The target was a quercetin dioxygenase-like cupin family protein from Actinomycetes.

Target sequence: MTPPSASQIRTPAITTPDTQQTVSFLGELYHLRVTGDETGGAFAVVETTGRRGHGSPMHVHRSASETFVVLEGELRVIVDGREHLAGAGSAAVLPAGRPHGFVVTSDSARYLTLHHGPAFADFLVEASAGPDRLGEIAARHGIDLVGPPPLP

Starting minibinder sequence: GLSEEEKELATINLVIFKALKKPEYKIEFAKILLDYYKDNLKELADIFVEIIGELEDIAKESKNEELVEEVKKLINEIKKESIKNN

A model of the two together, with the target as the first chain:
């Protein structure tokens, strides 16, 4: 299925926290601020809060790029085998196909991610309900787990 | 001793460990976890029993003799470090 273009999504949408889903997954709170319902499947925007030591395994999105912006705190981000410290105001563009992962290194961190397509938001909802099947669920949503998470 | 938050993180790491599909990723992560938690293995005994079980499955299923020997050495190292923490 071809994702809709921006010119095909012409209905404005405003959402508020009372209509948004929040999920707890791998020790982090994910606020699904914008989902495919608002964008016709074009992208999602997720706000994440995590404590020191929380993060992701090293992973690859096969067909979806990701952009994040750190709002508070500090993450250590690994992209293509190189480490970067990302404090408040830092942003990263993570193209599809590039291995990456991260870990919160401050006491806590809050950050936004924009994910092309609906898959990551859908993945979060499904994986939060069945974490024992994390690898299977990730694979069905185009996410390959390719190494251990960084540790703080 | 480990805080409840630190124990929660260890449980999360076990979930991630099990989700890694390739044996080489599991072996790498097991080494990292052993080093990271070496002073607290007693408190995390249930987690490391599960890690050992997954490593034993790798050794049983693999046709690569060098990999099997590496995994057996790692299992023994985990058990040895667990005794040191008594």
């Amino acid at each position: 299925m071809t994702p809709p273009s921006a010119s095909q999504i012409r209905t404005p949408a405003i959402t508020t926290p009372d209509t948004q889903q929040t999920v707890s997954f791998l020790g982090e709170l994910y606020h699904l601020r914008v989902t495919g319902d608002e964008t016709g499947g074009a992208f999602a925007v997720v706000e994440t809060t995590g404590r020191r030591g929380h993060g992701s395994p090293m992973h690859v999105h096969r067909s979806a790029s990701e952009t994040f912006v750190v709002l508070e705190g500090e993450l250590r981000v690994i992209v293509d085998g190189r480490e970067h410290l990302a404090g408040a105001g830092s942003a990263a563009v993570l193209p599809a196909g590039r291995p990456h992962g991260f870990v919160v290194t401050s006491d806590s961190a809050r950050y936004l991610t924009l994910h092309h397509g609906p898959a990551f938001a859908d993945f979060l909802v499904e994986a939060s309900a069945g974490p024992d099947r994390l690898g299977e669920i990730a694979a069905r949503h185009g996410i390959d787990l390719v190494g251990p998470p960084p540790l703080p | 001793g480990l805080s409840e938050e630190e124990k929660e993180l260890a449980t999360i790491n076990l979930v991630i460990f099990k989700a890694l599909k390739k044996p080489e990723y599991k072996i790498e992560f097991a080494k990292i976890l052993l080093d990271y938690y070496k002073d607290n293995l007693k408190e995390l005994a249930d987690i490391f029993v599960e890690i050992i079980g997954e490593l034993e499955d790798i050794a049983k299923e693999s046709k690569n003799e060098e990999l099997v020997e590496e995994v057996k050495k790692l299992i023994n190292e985990i058990k040895k470090e667990s005794i040191k923490n008594n």

All structures and binding outcomes described here were predicted in silico, not measured.

## Mutant 1: A19R

Changing A to R at position 19, in the binder's first helix, made predicted affinity fall sharply. A19 had rested against target L134, whereas the mutant could not be placed on the target with confidence. A long, charged side chain probably did not suit this small hydrophobic contact. The starting sequence remained the working design.

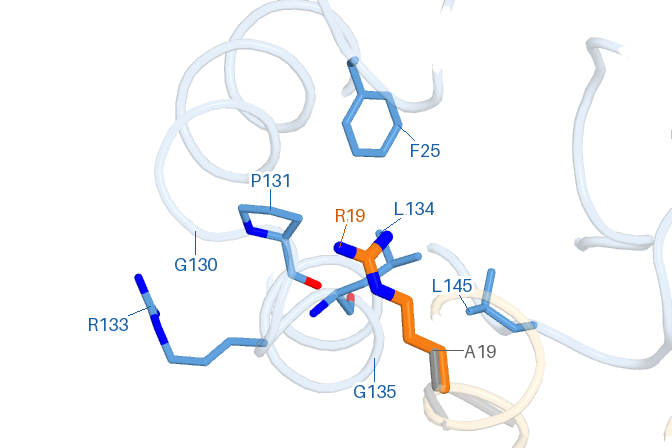
A to R at position 19, overlaid on the earlier design's pose, with the old side chain gray, the new one orange and target residues, including P131, L134 and L145, blue. Each close-up shows one of several predicted models, with close polar atoms joined by dashes; the description keeps to bonds found in a majority of the models.

## Mutant 2: F29K

The mutation of F to K at position 29, in helix 2, was computed to be highly unfavorable. The phenyl ring had lain against target P148 and P149, and with lysine no reliable binding mode emerged. Proline rings offer a nonpolar surface, which likely gave a charge nothing to pair with.

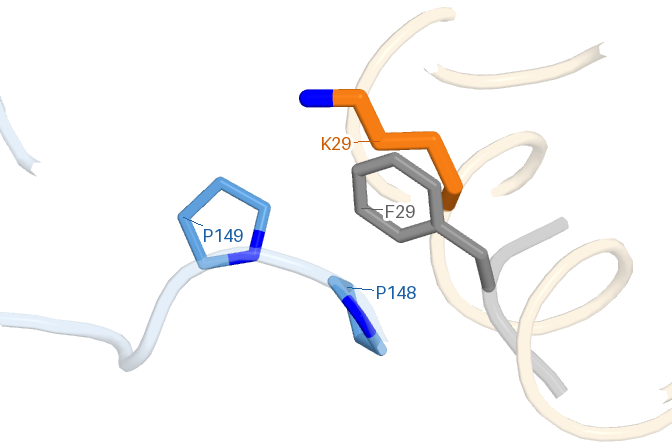
F to K at position 29, beside target P148 and P149.

## Mutant 3: L20Y

With L to Y at position 20, in the loop after helix 1, the modelled interaction got weaker. Tyrosine kept leucine's contacts with target L145 and G147 and added a hydrogen bond to the G147 backbone, but binder I32 lost touch with target L151. The larger ring may have disturbed the fit by more than the new bond repaid.

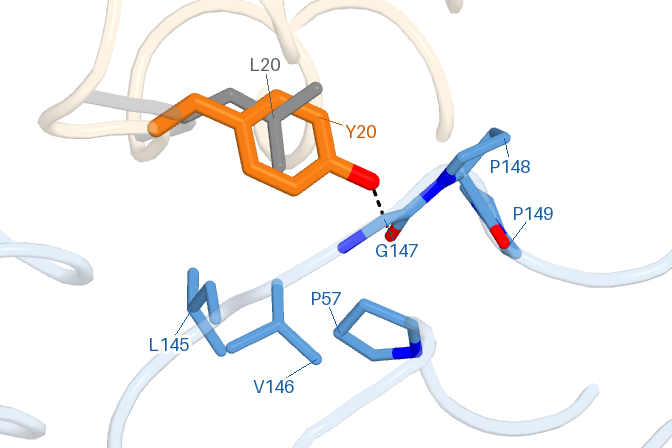
L to Y at position 20, with target P57 and L145 through P149.

## Mutant 4: I83L

Exchanging I to L at position 83 left predicted affinity essentially unchanged. Neither side chain at this helix 4 position made a lasting contact with the target, and the mutation was not kept.

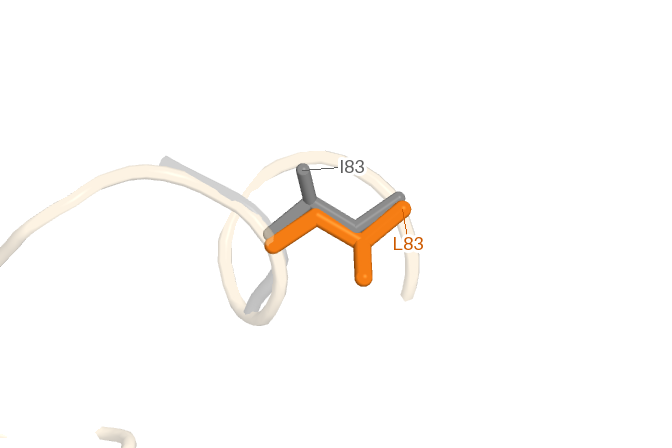
I to L at position 83, with no target residue near enough to show.

## Mutant 5: N13H

The mutation of N to H at position 13, in helix 1, was expected to enhance affinity. Asparagine had grazed target P149 and L151, and histidine only brushed G53 and L151, so the direct contacts did little to explain the gain. Binder L9 did pick up a contact with target H54, possibly reflecting a small shift of the helix. This mutant became the working design.

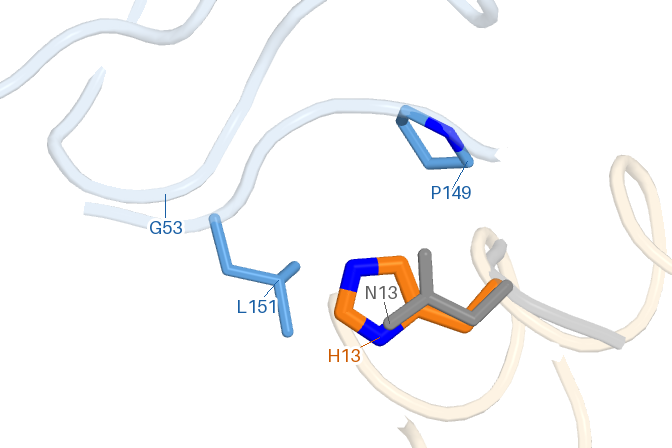
N to H at position 13, near target G53, P149 and L151.

## Mutant 6: Y25G

The mutant carrying Y to G at position 25, in helix 2, underperformed in silico. Tyrosine had covered target V146 and G147 and hydrogen-bonded to the V146 backbone, while glycine only skimmed P148. Losing this hold on the target strand was the likely cost, perhaps compounded by glycine's tendency to loosen helices.

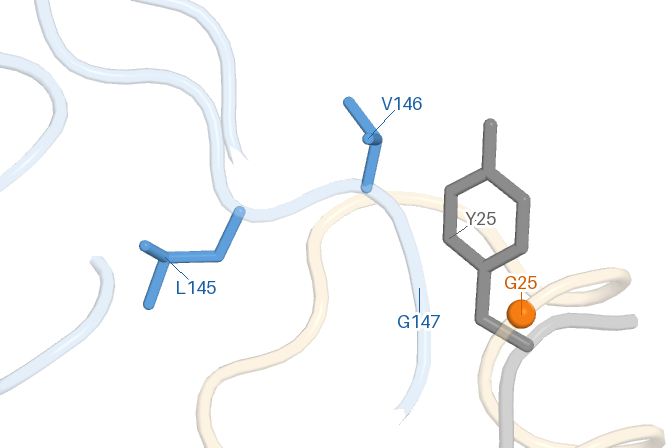
Y to G at position 25, alongside target L145, V146 and G147.

## Mutant 7: F29R

Predicted affinity fell steeply with F to R at position 29. The contacts with target P148 and P149 gave way to a complex too uncertain to interpret. Arginine thus behaved like lysine, reinforcing the inference that these prolines needed a nonpolar partner.

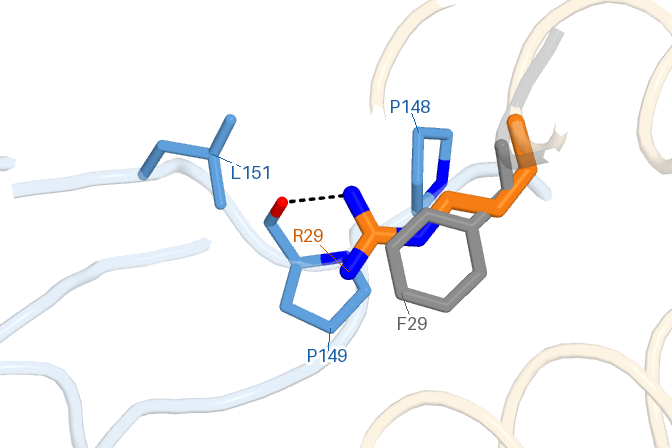
F to R at position 29, with target P148, P149 and L151.

## Mutant 8: F29K

The mutation of F to K at position 29, now in the design containing H13, was again computed to be strongly unfavorable. With lysine replacing the ring on target P148 and P149, no dependable docked arrangement was found. H13 evidently could not compensate.

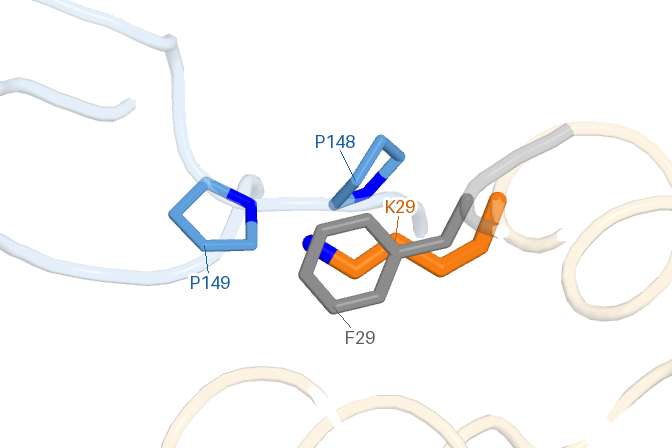
F to K at position 29, shown against target P148 and P149.

## Mutant 9: I16Y

Changing I to Y at position 16, in helix 1, made the modelled interaction stronger. Tyrosine retained isoleucine's contacts with target L26, P57 and P149, reached L134 as well, and formed a hydrogen bond to the backbone of G55. Its ring seemed to suit the surrounding leucines and prolines while presenting a hydroxyl to the target loop. Elsewhere, binder L20 gained contact with target L145, and binder L9 let go of target H54. Y16 joined H13 in the working design.

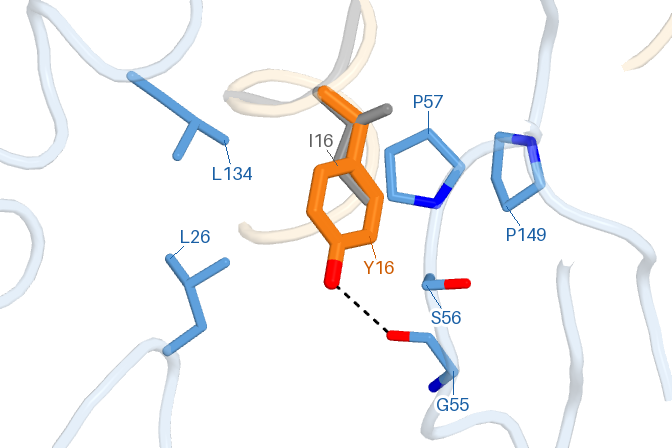
I to Y at position 16, among target L26, G55, S56, P57, L134 and P149.

## Mutant 10: F29V

The mutant with F to V at position 29 outperformed the working design in silico. Phenylalanine had touched target P148 and P149, while valine sat on G147 and P148. Binder H13 now settled against target P149, and binder Y16 against target S56. In exchange, binder L20 and Y25 lost target G147, and binder E28 lost target P148. A smaller but still nonpolar side chain may have let helix 1 seat better. V29 was carried forward with H13 and Y16.

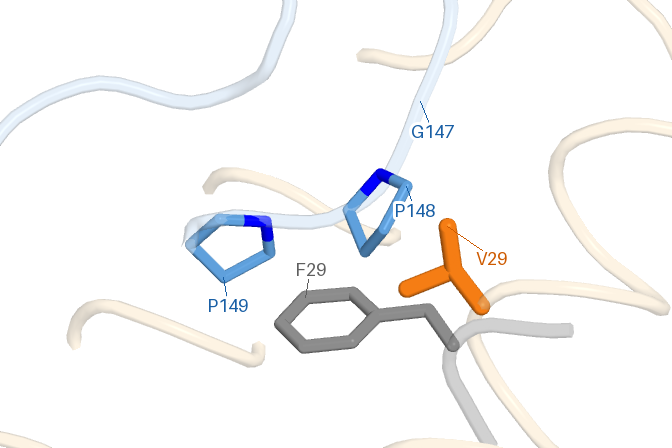
F to V at position 29, next to target G147, P148 and P149.

## Mutant 11: Y16V

The mutation of Y to V at position 16 was expected to reduce affinity greatly. Valine reached only target P57 and P149, giving up L26, S56, L134 and the hydrogen bond to G55. A salt bridge gained between binder E5 and target R51 did not make up the difference. Valine appeared too short to span this site.

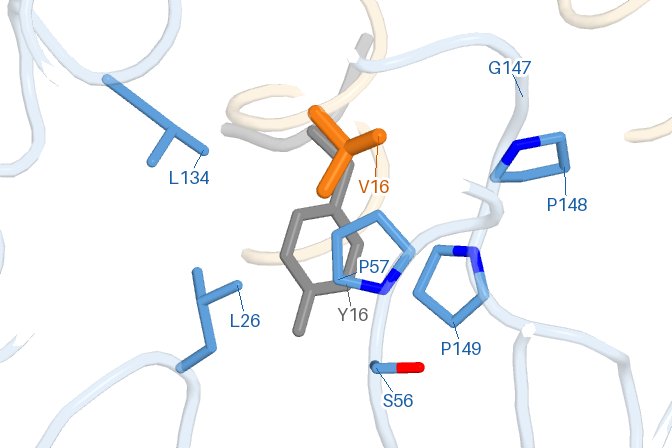
Y to V at position 16, with target residues including L26, S56, P57, L134 and P149.

## Mutant 12: K21Y

After K to Y at position 21, in the binder's loop, predicted affinity fell. Lysine had made only glancing contact with target G135 and E136. Tyrosine leaned on target D144 and formed a backbone-to-backbone hydrogen bond with L145, while binder L20 regained target G147. These added contacts did not explain the decline, and K21 stayed.

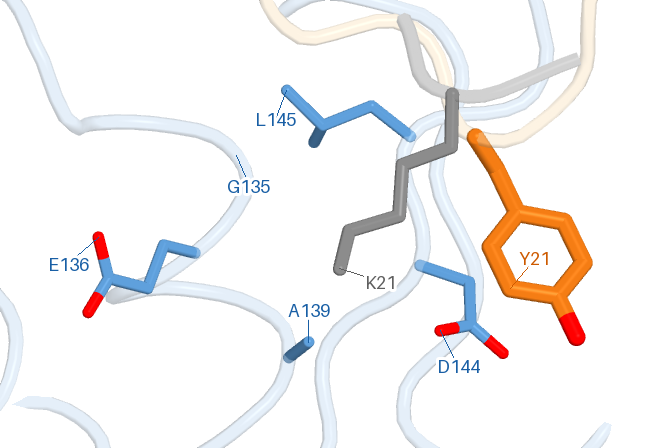
K to Y at position 21, near target G135, E136, D144 and L145.

## Mutant 13: H13L

The modelled interaction got much weaker with H to L at position 13, although both residues touched target P149. Binder E8 gained a hydrogen bond to target H54, and binder V15 and L20 gained contacts with target L134 and G147, respectively. Meanwhile, binder L9, V29 and Y36 lost their respective contacts with target G53, G147 and L151. This reshuffling suggested that histidine's flat, polar ring helped position the binder in a way leucine could not.

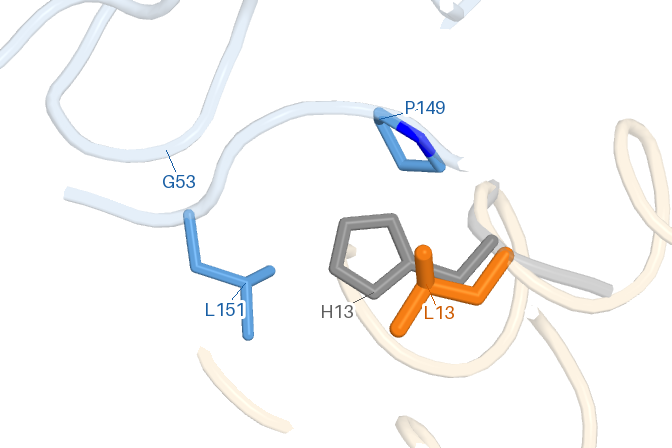
H to L at position 13, beside target G53, P149 and L151.

## Mutant 14: V29M

Changing V to M at position 29 was computed to be roughly neutral. Methionine traded valine's contact with target G147 for P149 and kept P148. Binder V15, L20 and E28 picked up contacts, while binder H13 lost target P149. The position apparently accepted nonpolar side chains of different shapes, and the working design kept V29.

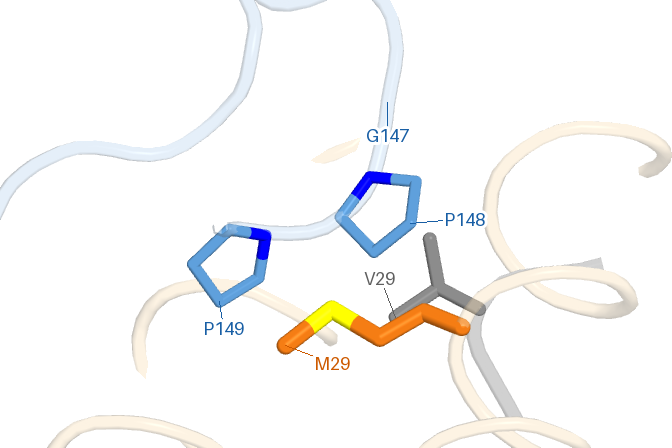
V to M at position 29, against target G147, P148 and P149.

## Mutant 15: A19M

The mutant bearing A to M at position 19 underperformed by a wide margin in silico. Methionine kept alanine's contact with target L134 and extended to G135 and L145, but binder Y16 lost its own contact with L134. Together with the arginine result, this pointed to a shortage of room, even for an uncharged side chain.

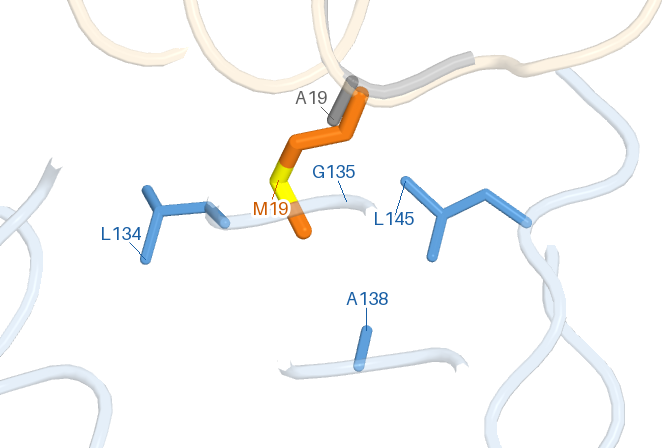
A to M at position 19, with target L134, G135, A138 and L145.

## Mutant 16: V68D

Predicted affinity held about steady with V to D at position 68, in helix 4. Neither residue engaged the target consistently, which probably explained why the added charge mattered so little. The mutation was not retained.

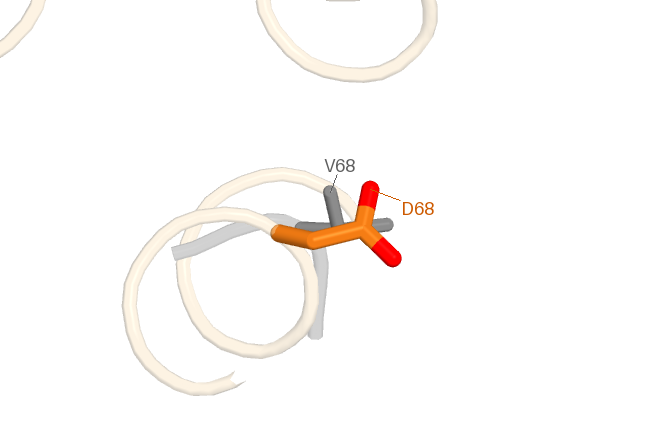
V to D at position 68, with no target residue close enough to appear.

## Mutant 17: Y36I

The mutation of Y to I at position 36, in helix 2, was expected to reduce affinity substantially. Both side chains met target L151, but binder Y16 lost contact with target S56. That small change did not fully account for so large a drop, though the broad ring may have braced the binder better than isoleucine did.

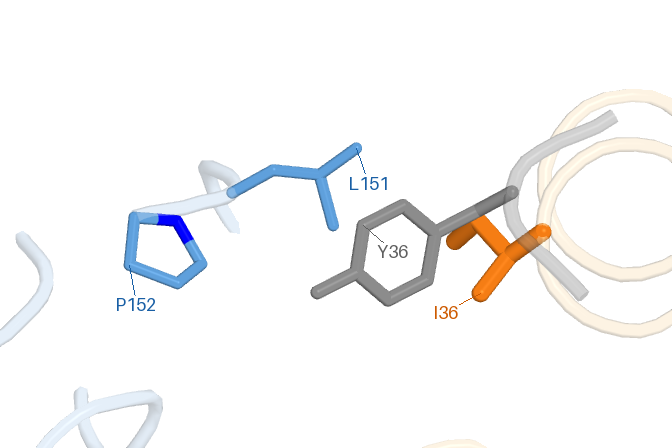
Y to I at position 36, next to target L151 and P152.

## Mutant 18: H13S

With H to S at position 13, predicted affinity fell markedly. Histidine had rested on target P149, whereas serine found no stable partner. Binder Y16 also lost its hydrogen bond to target G55 and its contact with S56. As with leucine, the effects spread beyond the mutated site, suggesting that H13 supported the surrounding interface.

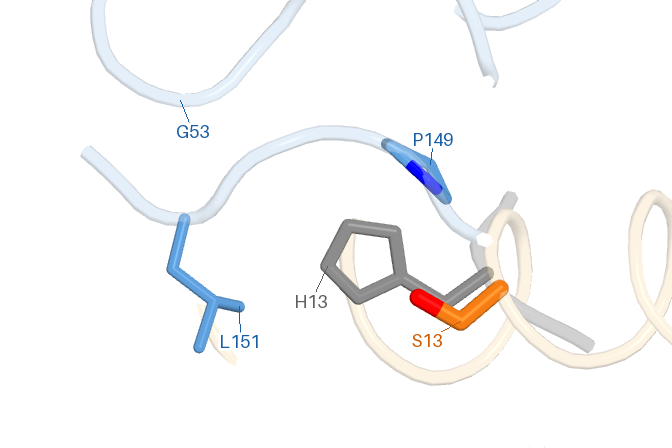
H to S at position 13, near target G53, P149 and L151.

## The final design

The best design was mutant 10, which combined N to H at position 13, I to Y at position 16 and F to V at position 29. It far outperformed the starting binder in silico, and its interface was predicted with confidence.

Final sequence: GLSEEEKELATIHLVYFKALKKPEYKIEVAKILLDYYKDNLKELADIFVEIIGELEDIAKESKNEELVEEVKKLINEIKKESIKNN

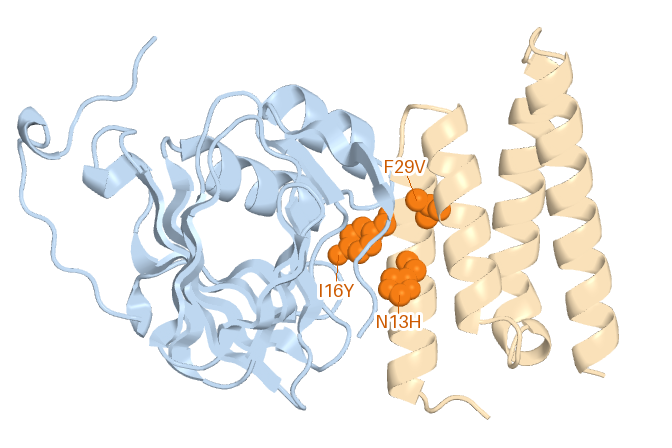
The final complex, with the target pale blue, the binder pale orange and the mutated side chains H13, Y16 and V29 as orange spheres.

## What the predictions favored

The predictions favored a binder that laid two helices across a surface rich in leucine, proline and glycine. On helix 1, the preferred residue at position 16 was tyrosine, large enough to touch target L26, S56, P57, L134 and P149 while hydrogen-bonding to the G55 backbone. Position 13, beside target P149, did better with histidine than with asparagine, leucine or serine. Position 19, against target L134, did best as a small alanine. Around these, binder I12 and V15 covered target L26, and binder E8 formed a salt bridge with target R51.

In the loop and helix 2, the predictions favored leucine at position 20 against target L145, a nonpolar valine or methionine at position 29 against target P148, and tyrosines at positions 25 and 36 against target V146 and L151. They disfavored positive charge at position 29, long side chains at position 19, tyrosine at positions 20 and 21, and the smaller replacements tried for binder Y16, Y25 and Y36. Extra contacts alone did not reliably raise predicted affinity, so each mutation was best judged by its effect on the whole interface.